Binder design against GTP pyrophosphokinase

The target is GTP pyrophosphokinase from the Terrabacteria group, possibly a single domain of it.

Target sequence: MIYTALTKKAMKVAYEAHHGQTDRSGTPYIFHPFHVAEQMDDELSVCTALLHDVIEDTEITFEDLTGEFPEEVVEALRCLTRDKNMNYFDYIRKLRKNPIAKKVKQADLLHNSDVTRLSDCENMSAEQISRLHGRYKRALEILHDAR

Starting binder sequence: SKEELKELLRLKEKALDLWYRASIAIDKFESAGEPEKILDQLAKAQDAFGSFLSSVSSKPTSVEEAKRKFKMILEDHPDFMKEIKELIKNGLN

Predicted starting complex, target first:
Amino acid sequence: MIYTALTKKAMKVAYEAHHGQTDRSGTPYIFHPFHVAEQMDDELSVCTALLHDVIEDTEITFEDLTGEFPEEVVEALRCLTRDKNMNYFDYIRKLRKNPIAKKVKQADLLHNSDVTRLSDCENMSAEQISRLHGRYKRALEILHDAR
Amino acid sequence: SKEELKELLRLKEKALDLWYRASIAIDKFESAGEPEKILDQLAKAQDAFGSFLSSVSSKPTSVEEAKRKFKMILEDHPDFMKEIKELIKNGLN
Repeated sequence: MIYTALTKKAMKVAYEAHHGQTDRSGTPYIFHPFHVAEQMDDELSVCTALLHDVIEDTEITFEDLTGEFPEEVVEALRCLTRDKNMNYFDYIRKLRKNPIAKKVKQADLLHNSDVTRLSDCENMSAEQISRLHGRYKRALEILHDAR
Repeated sequence: SKEELKELLRLKEKALDLWYRASIAIDKFESAGEPEKILDQLAKAQDAFGSFLSSVSSKPTSVEEAKRKFKMILEDHPDFMKEIKELIKNGLN
């Protein structure tokens, strides 16, 4: 991961916001945004990856982040934060227009669709795992539709 | 194995916690006007834990290799744990 003053700031915010949260397999949730950030190759994309679930999964707001991070990061986070009323695949079609959000979402989907991680979810049926995997694969297809 | 994966995860959690506590200490010491040398020592230890986390997350690493790397960081930064523990005990809030 690229460590700068700005990415360290984003990492500190993400660690604090996700502290005490676990994923479906019982692993500390922070290692998901950390993994996504490891796939990024520029400072702004690293910051966005670290923060991409902070608005949806914690009490942090866009107002908390505005002025603390470059506007390009905040705008990409707005793209990555789904409106509850938006169709999931329409959300993917909209966010793919933002270059930073597109890269972050690709790595996010690849990490979430990892069969090893999905099969470690003891509280999910095989049918639930298959449905979730299919949704992630369809989202990846839409993300890379070059039309 | 399951035991090896759990032990590697515990080591990653400890490294991340120390990285975070170093970040908090740097901010507090910088705000208090502490000498640049102390801030630089904390930053170097923090960077070492960051590199450790990236290394063990990006490629297959045995538990024994990860433990050795973690121990080397502590040996290369001998006062780090003392400084972090003293900061936390003194309640720099």

All structures and outcomes here come from computation, and none has been measured.

Mutant 1. Would you expect Asp27Trp with Ser54Ile to loosen the starting binder's hold on the target? Result: Yes, the predicted hold is much looser. Binder Asp27 forms a salt bridge with target Lys12, whereas tryptophan finds no steady partner. Binder Ser54 hydrogen-bonds to the backbone of target Met1, whereas isoleucine rests against target Tyr3. The new hydrophobic contact apparently cannot repay the lost polar bonds.

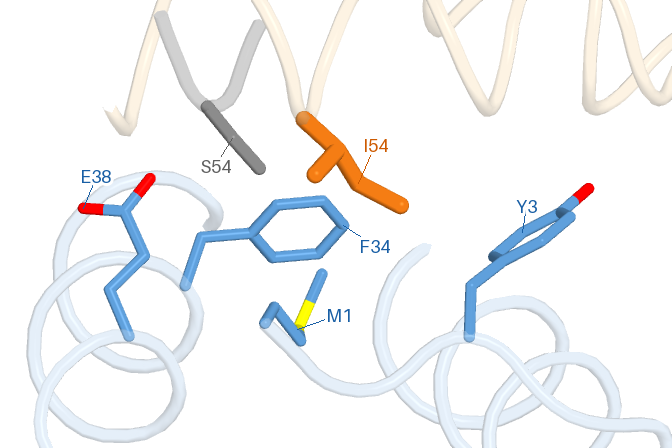
Ser54Ile near target Met1, Tyr3, Phe34 and Glu38, with the old side chain gray, the new one orange and target residues blue. Throughout, dashed lines are the polar contacts of just the one model drawn; the description keeps to bonds found in a majority of the models.

Mutant 2. Is Asp17Phe with Ser54Lys harmful or helpful to the complex? Result: Very harmful, by prediction. In the starting design, still the running best, binder Asp17 hydrogen-bonds to target Tyr15 and binder Ser54 to target Met1. The mutant cannot be placed reliably, so its contacts are unknown, but larger side chains may fit these short polar links poorly.

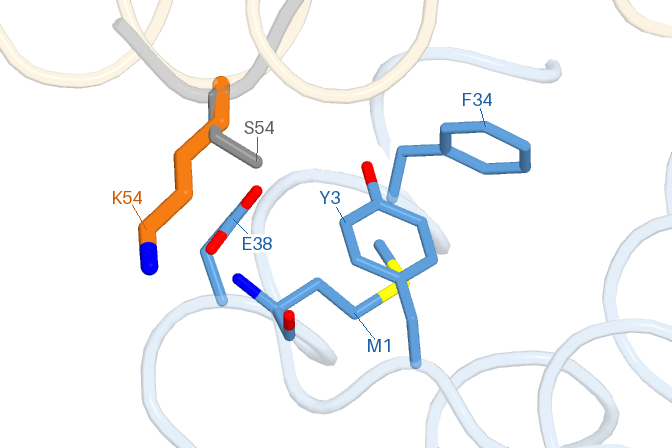
Ser54Lys near target Met1, Tyr3, Phe34 and Glu38.

Mutant 3. Say we engineer Asp17Ala and Tyr20Arg into the binder. Gain, loss, or no real change in binding? Result: A large predicted loss. Binder Tyr20, in the first helix, lies against target Lys12, Tyr15 and Glu16 and hydrogen-bonds to that glutamate. Arginine lacks its ring, and alanine cannot make Asp17's bond to target Tyr15. Either could explain why no dependable binding position emerges.

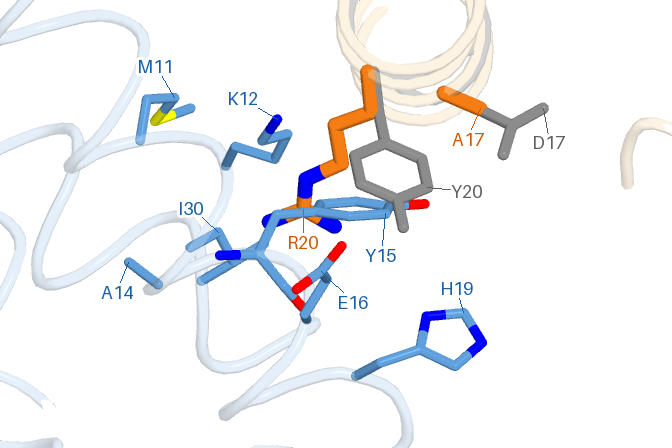
Tyr20Arg and Asp17Ala, overlaid on the earlier design's pose, near target Lys12, Tyr15, Glu16 and Ile30.

Mutant 4. Would you expect Arg21Leu with Phe49Leu to loosen the hold? Result: No, they are predicted to tighten it. Neither position touches the target steadily before or after, and binder Glu13 even loses contact with target Pro28, so the contacts do not explain the gain. Both replacements are carried forward, and this mutant becomes the running best.

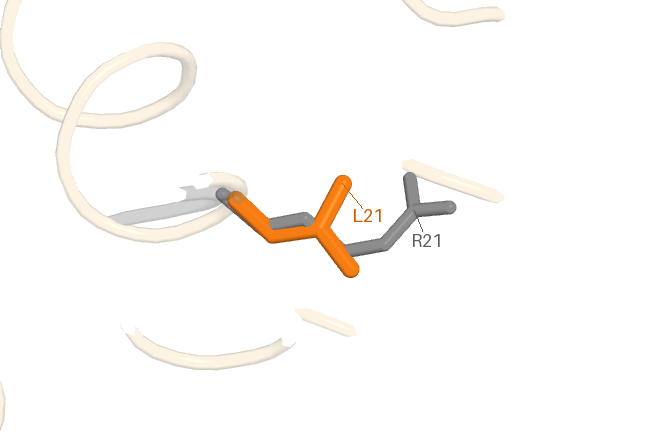
Arg21Leu, with no target residue close enough to be drawn.

Mutant 5. Is Leu5Ala with Tyr20Pro harmful or helpful? Result: Very harmful in the model. Binder position 5 has no steady contact either way. The binder shifts, and Pro20 meets target Phe31 and Phe34 instead of the tyrosine's partners, target Lys12, Tyr15 and Glu16. Proline lacks a backbone NH and tends to kink helices, which may contribute.

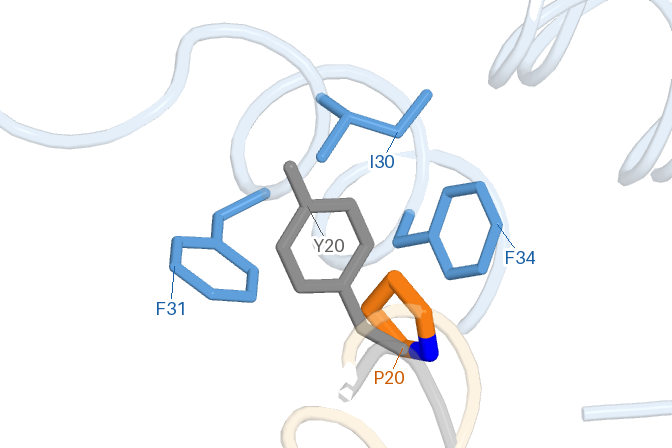
Tyr20Pro, with the old binder overlaid on the new pose, near target Ile30, Phe31 and Phe34.

Mutant 6. Say we introduce Leu16Ser and Gln46Met. Gain, loss, or no real change? Result: A large computed loss. Binder Leu16 nestles among target Tyr15, Ile30 and Phe31, while binder Gln46 only grazes target Lys8. The mutant's placement is uncertain. Small, polar serine probably cannot fill that hydrophobic patch, although its effect is not isolated.

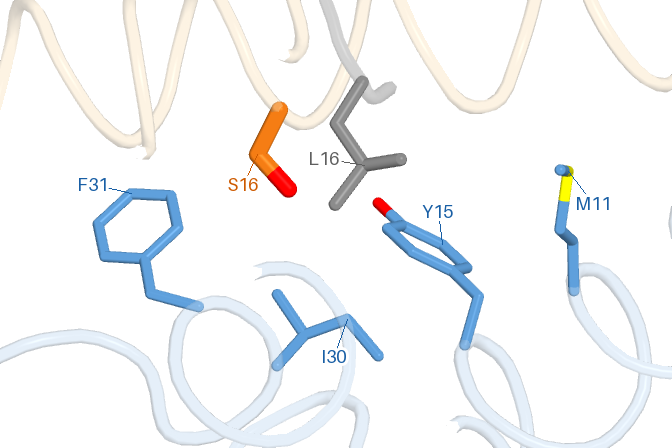
Leu16Ser near target Met11, Tyr15, Ile30 and Phe31.

Mutant 7. Would you expect Leu9Ala with Asp17Gly to loosen the hold? Result: Yes, the modelled hold is far weaker. Binder Leu9 leans on target Thr27, a loop residue with which alanine keeps no steady contact. Gly17 merely brushes target Tyr15, where aspartate makes a hydrogen bond. Both trimmed side chains give up an interaction, and glycine may also destabilize the helix.

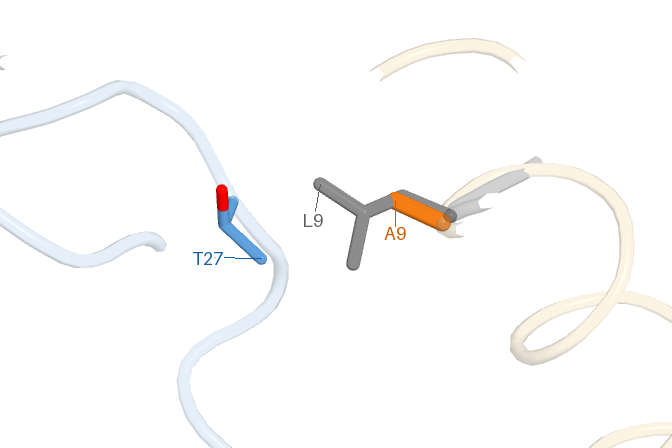
Leu9Ala near target Thr27.

Mutant 8. Is Lys2Asn with Ser23Ile harmful or helpful? Result: Predicted to be very harmful. Binder Lys2 pairs with target Glu122, a salt bridge that neutral asparagine cannot form. Binder Ile23 presses on target Lys12, which serine only skims, but the binder moves and its Tyr20 loses contact with that lysine. Lost charge, added bulk or both may be responsible.

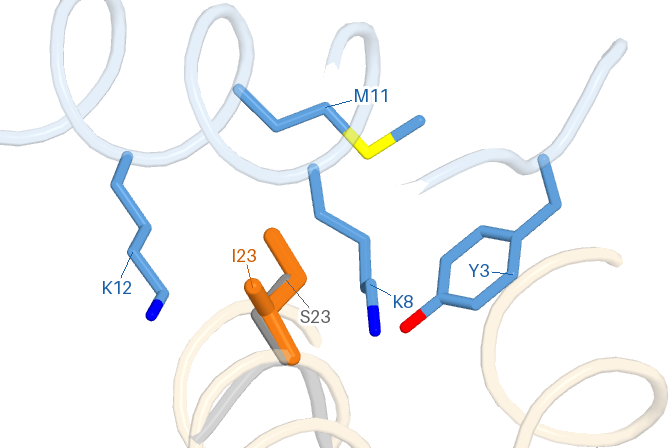
Ser23Ile, with the old binder overlaid on the new pose, near target Tyr3, Lys8, Met11 and Lys12.

Mutant 9. Say we make Lys12Ser and Gln46Met. Gain, loss, or no real change? Result: A predicted loss. Binder position 12 still touches target Phe31, though serine offers the ring less surface than lysine's long chain. Binder position 46 remains marginal, with methionine grazing target Tyr3 and Lys8. Some contacts appear elsewhere, but binder Gly50 loses its backbone hydrogen bond to target Tyr3, and binder Leu53 leaves target Phe34.

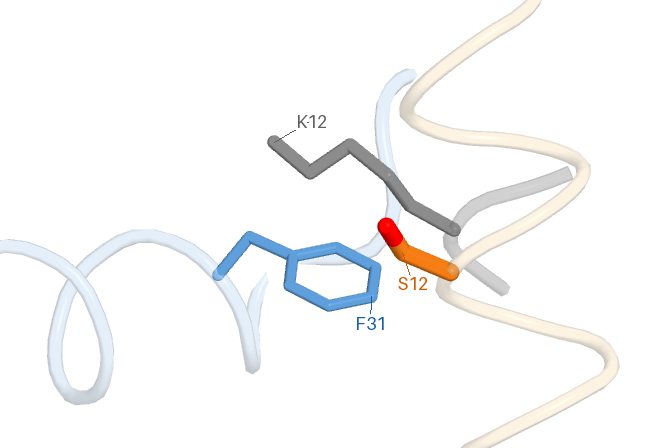
Lys12Ser near target Phe31.

Mutant 10. Would you expect Tyr20Ile with Asp47Asn to loosen the hold? Result: Yes, greatly, according to the prediction. Of the tyrosine's three partners, binder Ile20 keeps only target Tyr15. Binder Asp47, in the second helix, forms a salt bridge with target Lys8, which uncharged asparagine hardly touches. A new hydrogen bond from binder Gln46 to that lysine seems insufficient compensation.

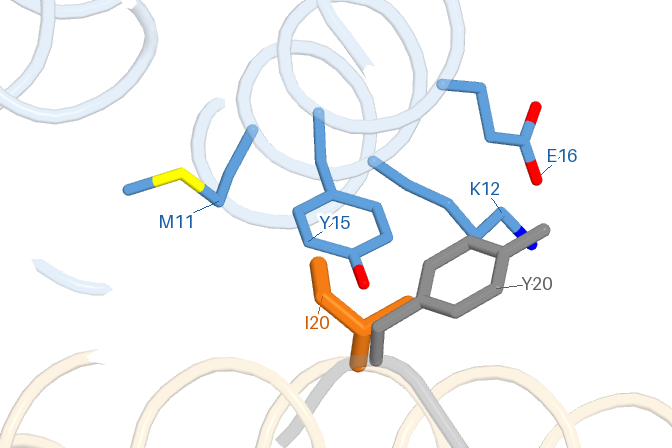
Tyr20Ile near target Met11, Lys12, Tyr15 and Glu16.

Mutant 11. Is Leu9His with Ile24Asp harmful or helpful? Result: Computed to be very harmful. Binder His9 retains leucine's contact with target Thr27. Binder Ile24 lightly touches target Lys12 and Glu16, and aspartate only the lysine. Binder Leu53 also leaves target Phe34. These modest changes hardly explain so large a drop, though the new negative charge may sit badly near target Glu16.

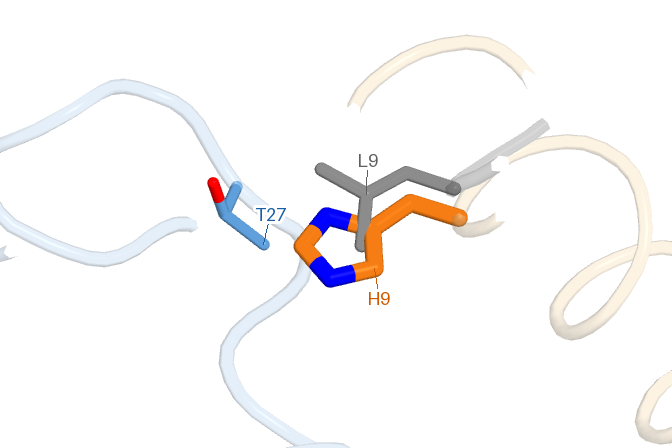
Leu9His near target Thr27.

Mutant 12. Say we engineer in Leu5Lys and Ser57Thr. Gain, loss, or no real change? Result: A predicted gain. Binder Lys5 forms a salt bridge with target Asp120, where leucine has no steady partner. Binder Thr57, one methyl group larger than serine, settles against target Phe34 and Glu38, which serine scarcely reaches. Binder Ser54 adds a hydrogen bond to target Tyr3. Either replacement could be helping, and both join the running best.

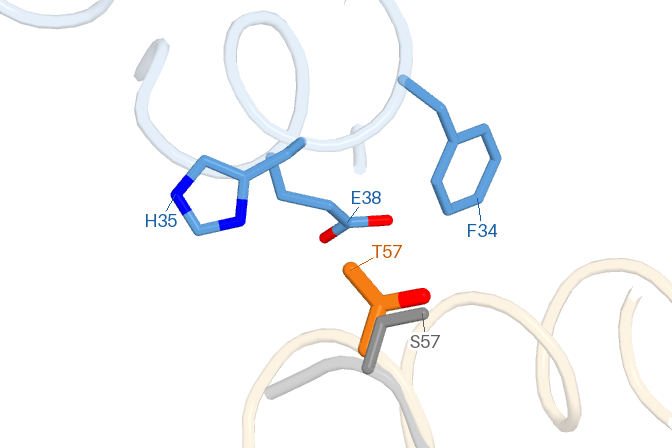
Ser57Thr near target Phe34, His35 and Glu38.

Mutant 13. Would you expect Leu9Phe with Leu53Tyr to loosen the hold? Result: Yes, the predicted hold weakens sharply. In the running best, binder Leu9 touches target Thr27, Pro28 and Phe31, and phenylalanine drops the proline. Binder Tyr53 keeps leucine's contact with target Phe34 and adds Phe31, but binder Glu13 and Thr57 lose contacts with those rings. The added aromatics may crowd their neighbors out.

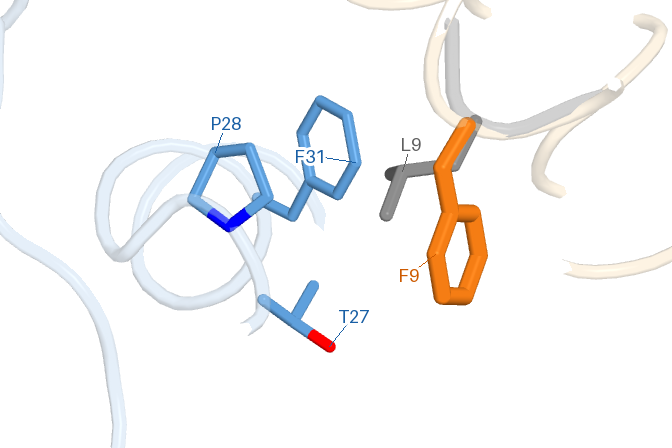
Leu9Phe near target Thr27, Pro28 and Phe31.

Mutant 14. Is Asp17Asn with Tyr20Arg harmful or helpful? Result: Very harmful, as modelled. The original binder residues hydrogen-bond to target Tyr15 and Glu16, respectively. Asparagine preserves aspartate's size, yet as in mutant 3 the complex has no reliable arrangement. The shared arginine is a suspect, but losing the charge at position 17 could also matter.

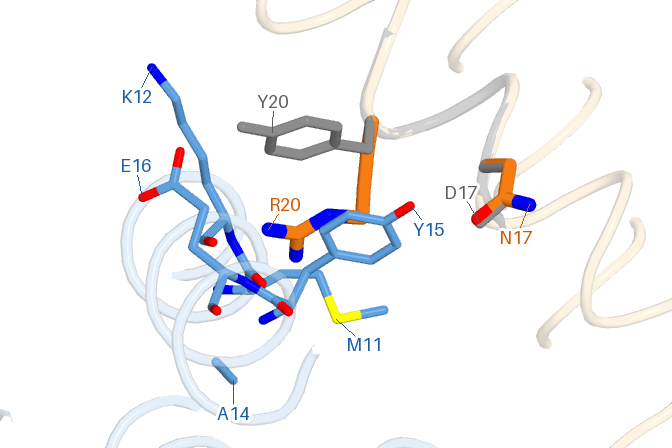
Tyr20Arg and Asp17Asn, overlaid on the earlier design's pose, near target Met11, Lys12, Tyr15 and Glu16.

Mutant 15. Say we introduce Lys12Gly and Glu13Ile. Gain, loss, or no real change? Result: A computed loss. Both original binder residues lie against target Phe31. Isoleucine keeps that contact and adds target Pro28, but glycine nearly loses the ring, and binder Lys2's salt bridge to target Glu122 disappears. Together with mutant 9, this suggests that binder position 12 benefits from a long side chain.

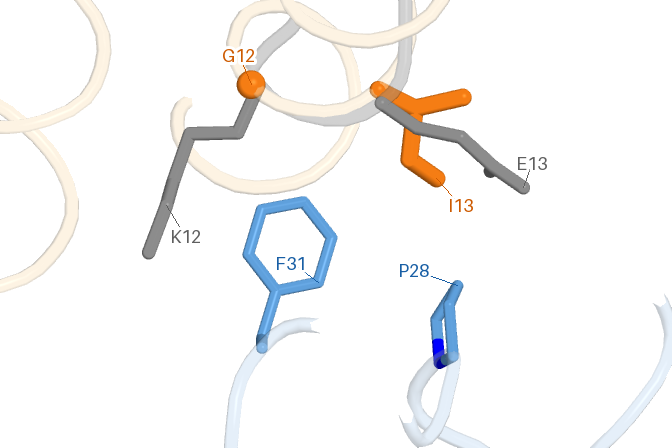
Glu13Ile and Lys12Gly near target Pro28 and Phe31.

Mutant 16. Would you expect Tyr20Trp with Lys71Glu to loosen the hold? Result: Yes, it is predicted to be much looser. Binder Trp20 still covers target Lys12, Tyr15 and Glu16 but loses the hydrogen bond to Glu16, and binder Gly50 and Ser54 lose theirs to target Tyr3. A ring alone may not suffice. Binder position 71, in the third helix, has no steady target contact either way, though its charge reversal could act indirectly.

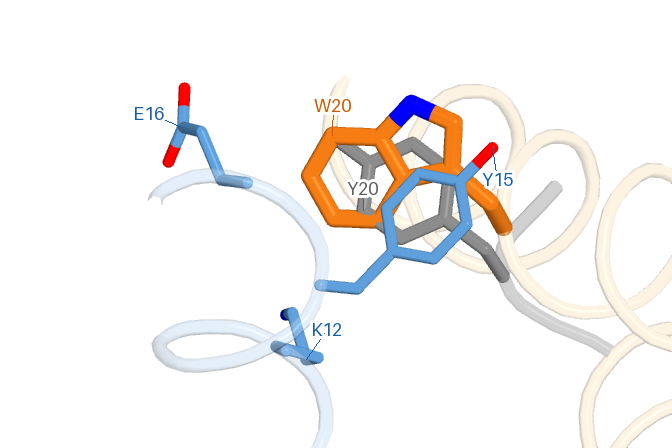
Tyr20Trp near target Lys12, Tyr15 and Glu16.

Mutant 17. Is Leu9Phe with Gly50Asp harmful or helpful? Result: Very harmful, by prediction. Binder Phe9 only brushes target Pro28, giving up leucine's contacts with target Thr27 and Phe31. Binder Asp50 just grazes target Met1, without glycine's backbone bond to target Tyr3. The binder shifts, and its Lys2 and Asp47 lose their salt bridges. Position 50 may have little room for a side chain.

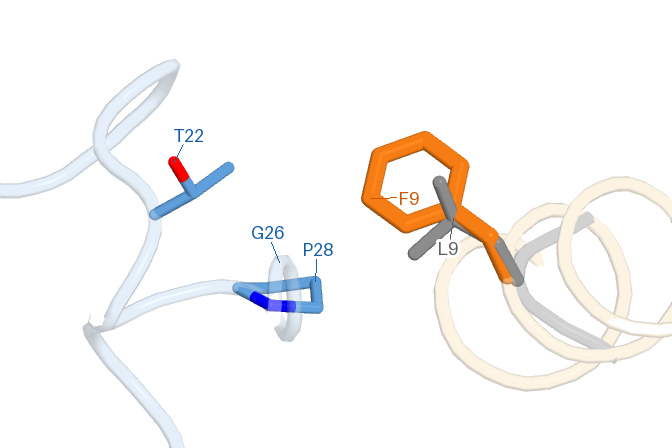
Leu9Phe, with the old binder overlaid on the new pose, near target Thr22, Gly26 and Pro28.

The best design overall is mutant 12, which carries Leu5Lys, Arg21Leu, Phe49Leu and Ser57Thr. It has a confidently modelled interface and is predicted to bind better than the start.

Final binder sequence: SKEEKKELLRLKEKALDLWYLASIAIDKFESAGEPEKILDQLAKAQDALGSFLSSVTSKPTSVEEAKRKFKMILEDHPDFMKEIKELIKNGLN

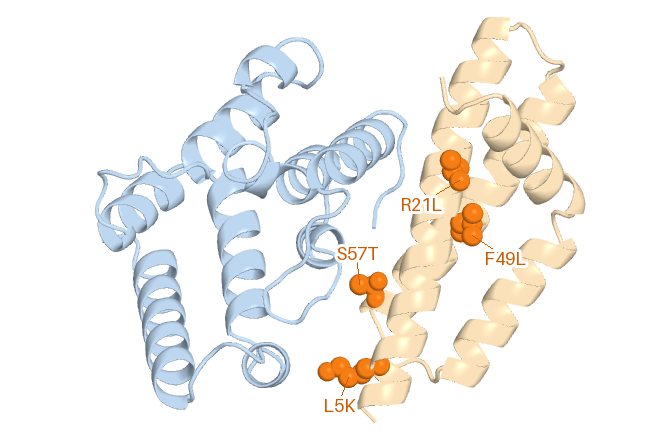
The final complex, with the target pale blue, the binder pale orange and side chains that differ from the start as orange spheres.

What does this target want from a binder? Replacements come in pairs, so each preference is an inference. The predictions favor moderately sized nonpolar side chains around target Phe31 and Phe34: binder Leu9, Leu16 and Leu53, supported by the long chain of binder Lys12 and by Thr57. Binder Trp19 covers target Lys8 and Met11, although no alternative is tested there.

They also favor specific hydrogen bonds: binder Asp17 to target Tyr15, binder Tyr20 to target Glu16, and binder Gly50 and Ser54 to the target's N-terminal loop. Complementary charges complete the interface, with binder Lys2 and Lys5 facing target Glu122 and Asp120, and binder Asp27 and Asp47 facing target Lys12 and Lys8.

The predictions argue against replacing binder Asp17 or Tyr20, even with similar residues, and against breaking these salt bridges, shrinking binder positions 9, 12 or 16, or adding bulk at 9, 50, 53 or 54.